# Shaping a minibinder for an LprI-like protein from Mesorhizobium

The target is a Mesorhizobium protein containing a lysozyme inhibitor LprI-like N-terminal domain. The sequence used may cover just one domain.

Target sequence: MRRILVSACLAVLAAGSVAHAQECDRNDDSQQMMNICADADYKSADAKLNKAYQELISASDAKARKLLQTAQRAWIAFRDAECSYSAADSEGGSIYPMLISECLTRLTDDRTKQLTADSTCAEGDVSCASPDEDESGDIQ

Starting 63-residue minibinder: QLPDEDDSDDFSEEEKEDLRRKRERYYDYFANRGGGPFSRRRAEQIEKMTLSQFRDFLERILQ

Here is the predicted structure of the unmutated complex.
Amino acid sequence: MRRILVSACLAVLAAGSVAHAQECDRNDDSQQMMNICADADYKSADAKLNKAYQELISASDAKARKLLQTAQRAWIAFRDAECSYSAADSEGGSIYPMLISECLTRLTDDRTKQLTADSTCAEGDVSCASPDEDESGDIQ
Amino acid sequence: QLPDEDDSDDFSEEEKEDLRRKRERYYDYFANRGGGPFSRRRAEQIEKMTLSQFRDFLERILQ
Repeated sequence: MRRILVSACLAVLAAGSVAHAQECDRNDDSQQMMNICADADYKSADAKLNKAYQELISASDAKARKLLQTAQRAWIAFRDAECSYSAADSEGGSIYPMLISECLTRLTDDRTKQLTADSTCAEGDVSCASPDEDESGDIQ
Repeated sequence: QLPDEDDSDDFSEEEKEDLRRKRERYYDYFANRGGGPFSRRRAEQIEKMTLSQFRDFLERILQ
């Protein structure tokens, strides 16, 4: 008599539970939460860069597209190396992921501004003569 | 100038100087490297720490 235990039971739920990364609570000063929030900020910056990059790729002819792809790969390598260098003193510590994510966010936001300026003011449109100033905005 | 406070009697003078140098290095690192809001919050916290609090902080973040 074969007994297929229908023990597809609670233990599977508990063991297989997807322990989702905690949602970012920006008021929690624990290092783990700051790491989570900084990673979320990086993911947001990365998504904005990817959007700006794809719009520019879509508007480019084949030669310009290859040049941009080459530049972007070199920029990614620079970003990763620069952030590893910048945070090196904290490597192995619990604060290290936060410092990496913040560095990645800063460089990624800067790259997005560069690519957005290329896509919006490349045409000699006089109203875009100073792309650095258009939306980043508040001069504080 | 960062506060030195009175609870530093637990440290030799050499340990105090070492902690002051580290506090200055970590403050500069958080205030001027990375550049994000969480690093800025850490730098602001370090400014207000005694040497004892700073050592406890270091132990937390280096784990």

The site is mostly helical. Target Met34, Ile95, Met98 and Leu99 offer hydrophobic surface, with polar groups such as Asp29, Ser86, Ser94 and Glu102 around them.

No experiment stands behind the structures or binding outcomes here; both are predictions. Each design mutates the reference, meaning the best binder so far, beginning with the starting sequence.

## 1. Arg33Trp + Ile61Pro

Binder Arg33, in helix 1, grazes target Ser86, while Ile61, in helix 3, makes backbone hydrogen bonds to target Ser94 and Ile95. The predicted effect on binding is strongly negative. No reliable pose emerges. Proline lacks an amide hydrogen and may disrupt that backbone pairing, though the tryptophan could also contribute.

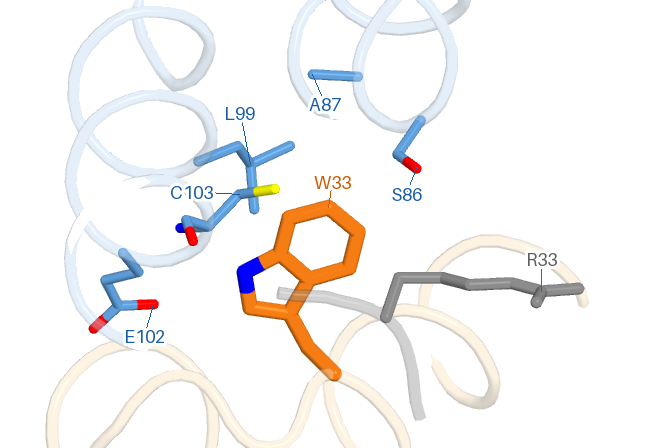
Arg33Trp, with the old side chain gray, the new one orange, and target residues including Ser86 and Leu99 blue. Only one of the repeated predictions is pictured each time, with dashes for its possible hydrogen bonds; a bond that most other predictions lack is treated as absent in the text.

## 2. Arg42Tyr

Binder Arg42, in helix 2, hydrogen-bonds to target Gln31 and the Asp29 backbone, and rests against Met34. Upon mutation, the complex is predicted to form more readily, making this the reference. Tyr42 keeps a bond to target Gln31 and nestles against Met34, Ile95 and Met98. Covering that hydrophobic patch probably outweighs the lost bonds from binder positions 42 and 45 to target Asp29.

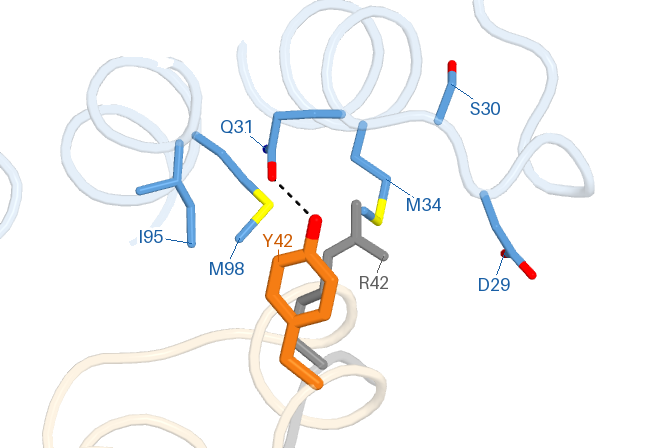
Arg42Tyr among target Gln31, Met34, Ile95 and Met98.

## 3. Phe30Leu + Gly35Arg + Phe38Tyr

Binder Phe30 lies against target Ile95 and Leu99, and Phe38 against target Met34, Cys37, Ala38, Met98 and Glu102. The binder's loop residue Gly35 has no stable partner. The variant seems, in the model, to bind less strongly than the reference. Tyr38 adds a hydrogen bond to target Arg26, but Leu30 hardly reaches target Leu99, and Arg35 approaches target Arg106. Lost packing and charge repulsion are both plausible causes.

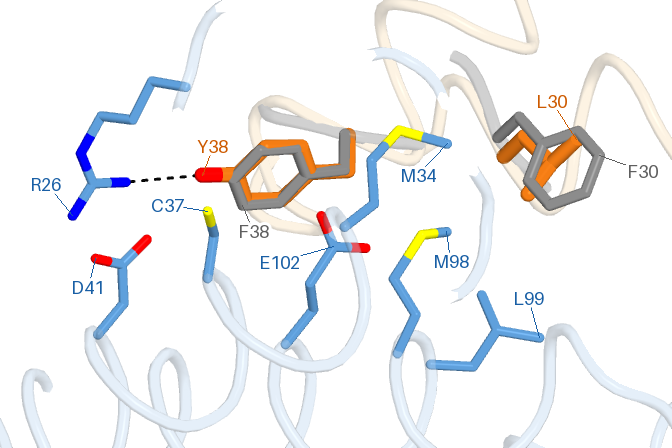
Phe38Tyr and Phe30Leu with target Arg26, Met34 and Leu99.

## 4. Tyr29Phe + Gly35Asn + Arg41Val

Binder Tyr29 hydrogen-bonds to target Ser86, Gly35 sits free, and Arg41 contacts target Met34 and the Arg26 backbone. The computed effect on binding is negative. Phe29 retains only target Leu99, Val41 disengages, and Asn35 adds just glancing contacts. The missing hydrogen bonds may explain the decline.

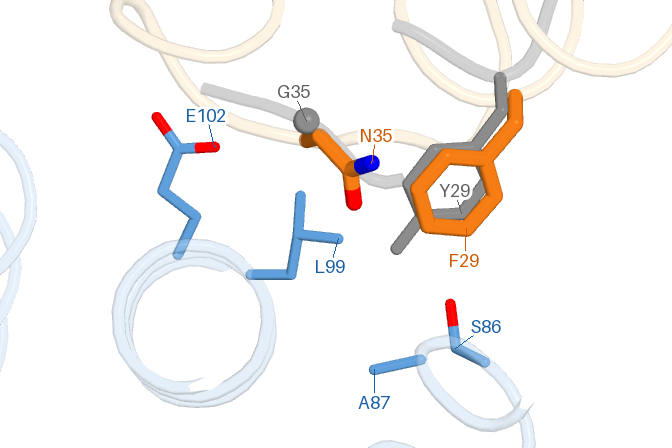
Tyr29Phe and Gly35Asn with target Ser86, Leu99 and Glu102.

## 5. Phe11Leu + Phe38Tyr

Binder Phe11 is a loop residue off the interface, whereas Phe38 fills the patch around target Met34 and Met98. Upon mutation, the complex is expected to form about as readily, so the reference stays. Tyr38 bonds to target Arg26 while binder Arg41 loses its bond to that residue, possibly an even trade.

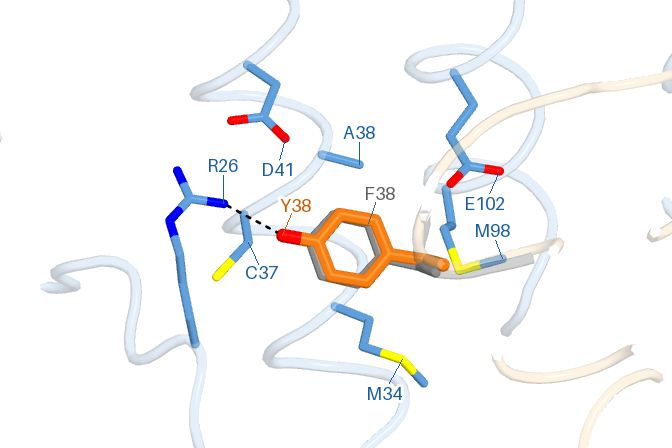
Phe38Tyr beside target Arg26, Met34 and Met98.

## 6. Tyr26Trp + Phe38Tyr

Binder Tyr26, in helix 1, only brushes target Asp89, and Phe38 sits as before. This variant appears, by prediction, to bind more strongly, and both mutations carry forward. Trp26 lies against target Asp89 and Ser90, and Tyr38 again bonds to target Arg26. The larger indole plausibly helps, given design 5, but neither mutation is tested alone.

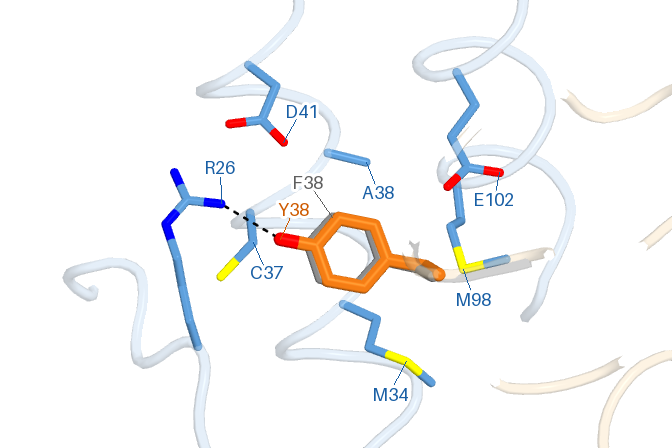
Phe38Tyr with target Arg26, Cys37, Ala38 and Glu102.

## 7. Ile61Trp

Binder Ile61 pairs its backbone with target Ser94 and Ile95 and leans on the latter. The modelled effect on binding is negative. Trp61 keeps the pairing and packing, but binder Gln63 and Tyr29 lose bonds to the target backbone at Ser94 and Ser86, respectively. The bulky ring may shift how the binder sits.

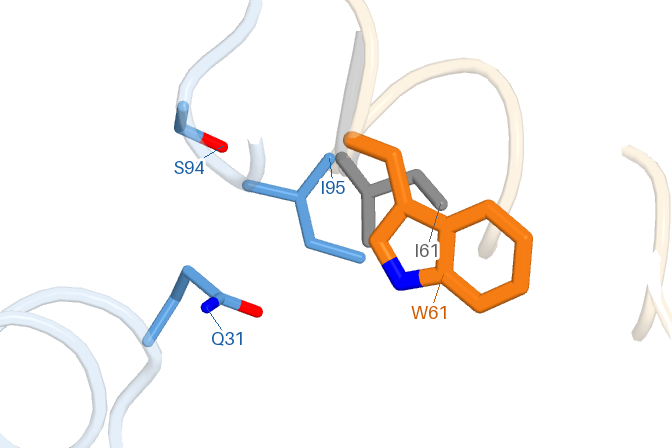
Ile61Trp near target Gln31, Ser94 and Ile95.

## 8. Asp10Asn + Lys22Glu + Gly34Ala

Binder Asp10 and Lys22 make no lasting contact, and Gly34, ending helix 1, skims target Glu102, Cys103 and Arg106. With these mutations, the complex is predicted to form more readily, and this becomes the reference. Asn10 and Glu22 stay off the target, while Ala34 lightly touches target Leu99, Glu102 and Arg106. The contacts don't explain the gain, although alanine may steady the helix.

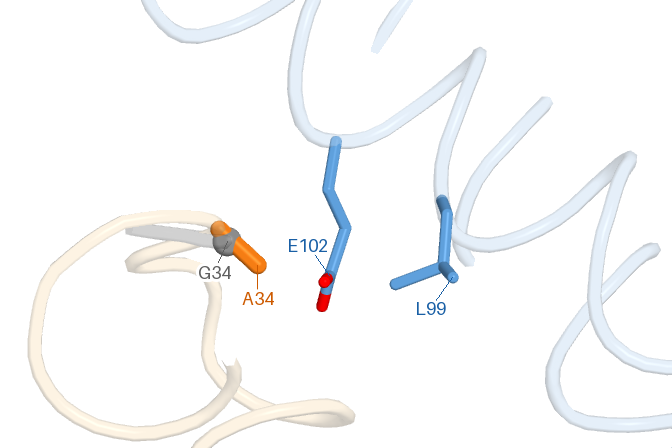
Gly34Ala beside target Leu99 and Glu102.

## 9. Gly36Lys

Binder Gly36, in the loop before helix 2, just reaches target Glu102. The variant seems, computationally, to bind far less strongly than the reference. It has no dependable pose. Perhaps this turn needs glycine's small size or unusual backbone angles.

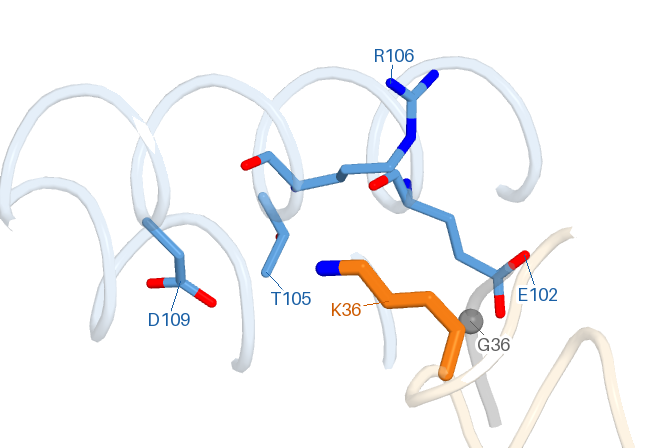
Gly36Lys laid onto the reference pose, near target Glu102 and Arg106.

## 10. Arg33Tyr + Tyr38Ile

Binder Arg33 now grazes target Arg106, and Tyr38 combines broad packing with its bond to target Arg26. The predicted effect on binding is sharply negative. Tyr33 gains hydrogen bonds to target Glu82 and Arg106, but Ile38 loses the bond to target Arg26 and the packing against Glu102. A short, branched side chain may be a poor substitute for the ring.

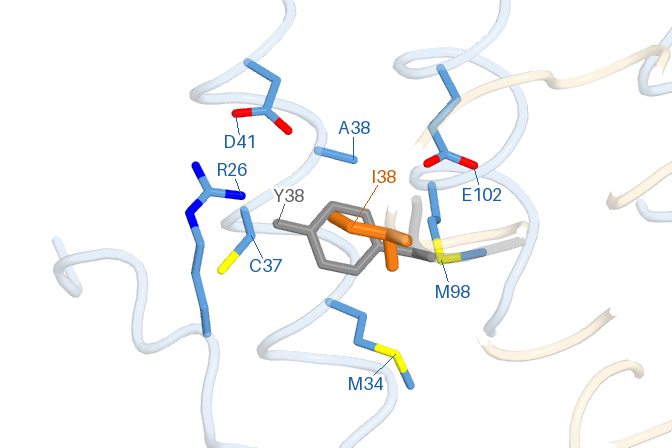
Tyr38Ile among target Arg26, Met34, Met98 and Glu102.

## 11. Pro37His + Ser39Arg

Early in helix 2, binder Pro37 brushes target Glu102, and Ser39 hydrogen-bonds to it through both backbone and side chain. Upon mutation, the modelled complex forms much less readily. His37 makes only faint contacts, while Arg39 gains a salt bridge to target Glu102. Binder Tyr42 loses its packing against target Gln31, which suggests that helix 2 is nudged aside.

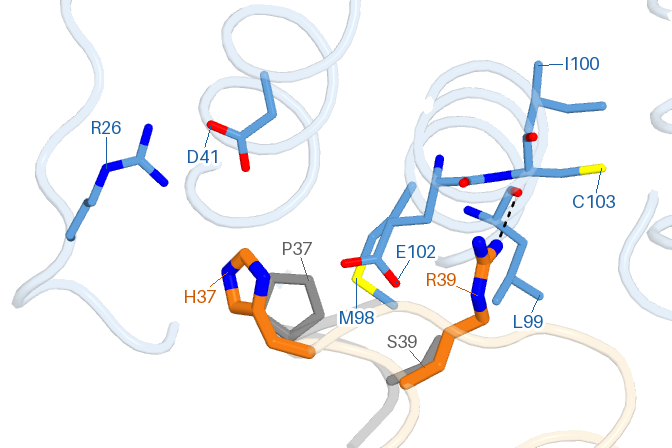
Ser39Arg and Pro37His with target Arg26, Leu99 and Glu102.

## 12. Ser39Leu

Here binder Ser39, with its double hold on target Glu102, changes alone. The variant looks, by prediction, to bind far less strongly than the reference. Leu39 presses against target Leu99 and Glu102 but cannot make the side-chain hydrogen bond, and binder Trp26 and Tyr42 both lose some packing. This spot probably calls for a small polar residue.

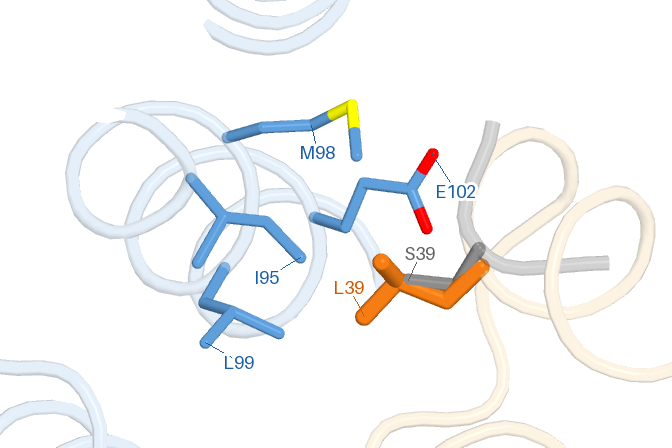
Ser39Leu beside target Met98, Leu99 and Glu102.

## 13. Arg33Met + Gln63Ile

Binder Arg33 skims target Arg106, and the terminal Gln63 pairs its backbone with target Ser94. The computed effect on binding is strongly negative. Met33 gains a backbone bond to target Arg106, while Ile63 lets go of target Ser94. A loosened terminus may contribute, but these contacts hardly explain so large a drop.

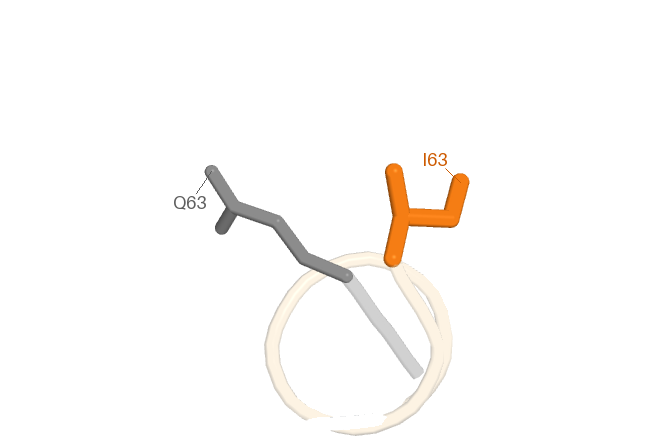
Gln63Ile, with no target residue close enough to draw.

## 14. Tyr29Phe + Ser39Met + Arg41Trp

Binder Tyr29 and Ser39 hydrogen-bond to target Ser86 and Glu102, respectively, and Arg41 forms a salt bridge with target Asp29. After these mutations, the complex is expected to form far less readily. All three replacements touch the target, but each gives up a polar side-chain interaction. Hydrophobic contact apparently cannot compensate.

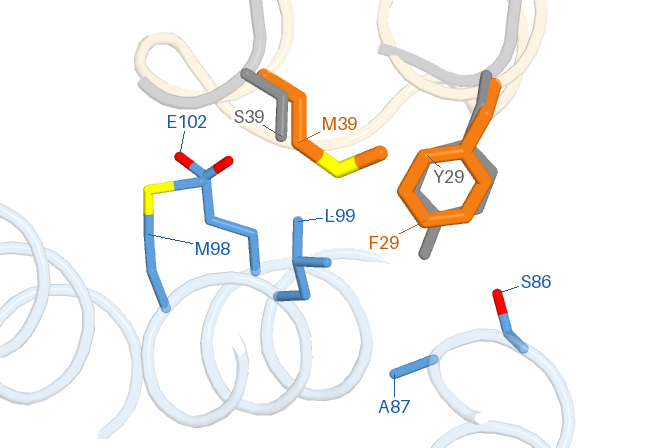
Ser39Met and Tyr29Phe with target Ser86, Leu99 and Glu102.

## 15. Gly36Lys + Ser39Asn

Binder Gly36 lies at the edge of target Glu102, which Ser39 grips. It seems from the model that this variant binds much less strongly than the reference. No trustworthy pose is found. Gly36Lys does this alone in design 9, so we learn little about asparagine.

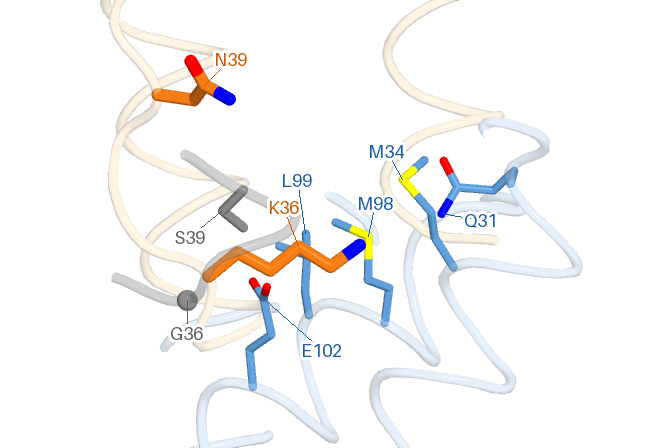
Ser39Asn and Gly36Lys laid onto the reference pose, with target Met98, Leu99 and Glu102.

## 16. Arg21Glu + Trp26Tyr

In helix 1, binder Arg21 has no stable partner, and Trp26 rests on target Asp89. The predicted effect on binding is negative. Neither new residue engages the target, and binder Arg25 loses its salt bridge to target Asp89. This fits a useful role for tryptophan, although the charge reversal could also matter.

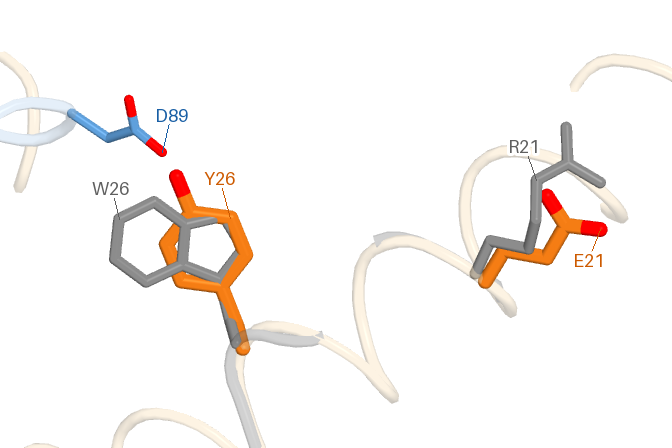
Trp26Tyr and Arg21Glu with target Asp89.

## 17. Ala34Leu + Tyr42Thr

Binder Ala34 makes light contacts around target Leu99, while Tyr42 covers target Gln31, Met34, Ile95 and Met98. Upon mutation, the computed complex forms far less readily. Thr42 scarcely reaches its patch, and Leu34 takes over binder Tyr29's packing against target Ser86 and Leu99. Both the vacancy and the crowding probably hurt.

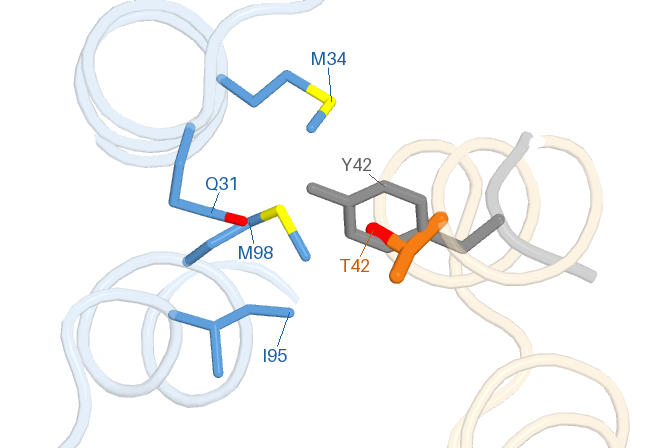
Tyr42Thr among target Gln31, Met34, Ile95 and Met98.

## 18. Phe30Pro + Ala34Ser

Binder Phe30 sits on target Ile95 and Leu99, and Ala34 brushes the latter. The variant appears, in the prediction, to bind far less strongly than the reference. No convincing pose results. Proline removes the aromatic ring and likely distorts helix 1, though serine's share is unknown.

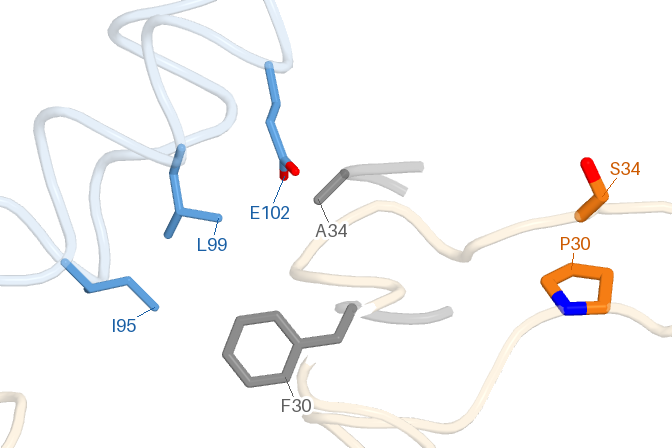
Ala34Ser and Phe30Pro laid onto the reference pose, with target Ile95, Leu99 and Glu102.

## What this target wants from a binder

The best overall is design 8, predicted to bind far better than the start. It carries Asp10Asn + Lys22Glu + Tyr26Trp + Gly34Ala + Phe38Tyr + Arg42Tyr.

Final sequence: QLPDEDDSDNFSEEEKEDLRRERERWYDYFANRAGGPYSRRYAEQIEKMTLSQFRDFLERILQ

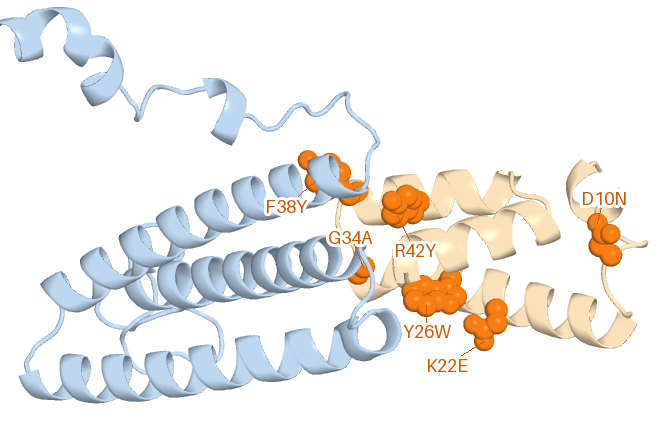
The final complex, with the target pale blue, the binder pale orange and side chains that differ from the start as orange spheres.

The predictions favor aromatic rings at binder positions 30, 38 and 42, covering target Met34, Ile95, Met98 and Leu99. Tyr42 is the only gain shown by a single mutation, while position 38 seems to accept phenylalanine or tyrosine. Tryptophan at binder position 26 extends the interface to target Asp89.

Around that core, they favor specific polar contacts: a small Ser39 bonding to target Glu102, the Tyr29 hydroxyl on target Ser86, and Arg25 and Arg41 paired with target Asp89 and Asp29. The backbone of binder residues 60, 61 and 63 holds target Ser94, with isoleucine preferred at 61.

They also favor keeping binder Gly36 and avoiding bulk at positions 39 and 61. Less certainly, because those mutations come in combinations, they argue against shrinking the aromatic anchors, putting proline at 30 or 61, or placing positive charge beside target Arg106.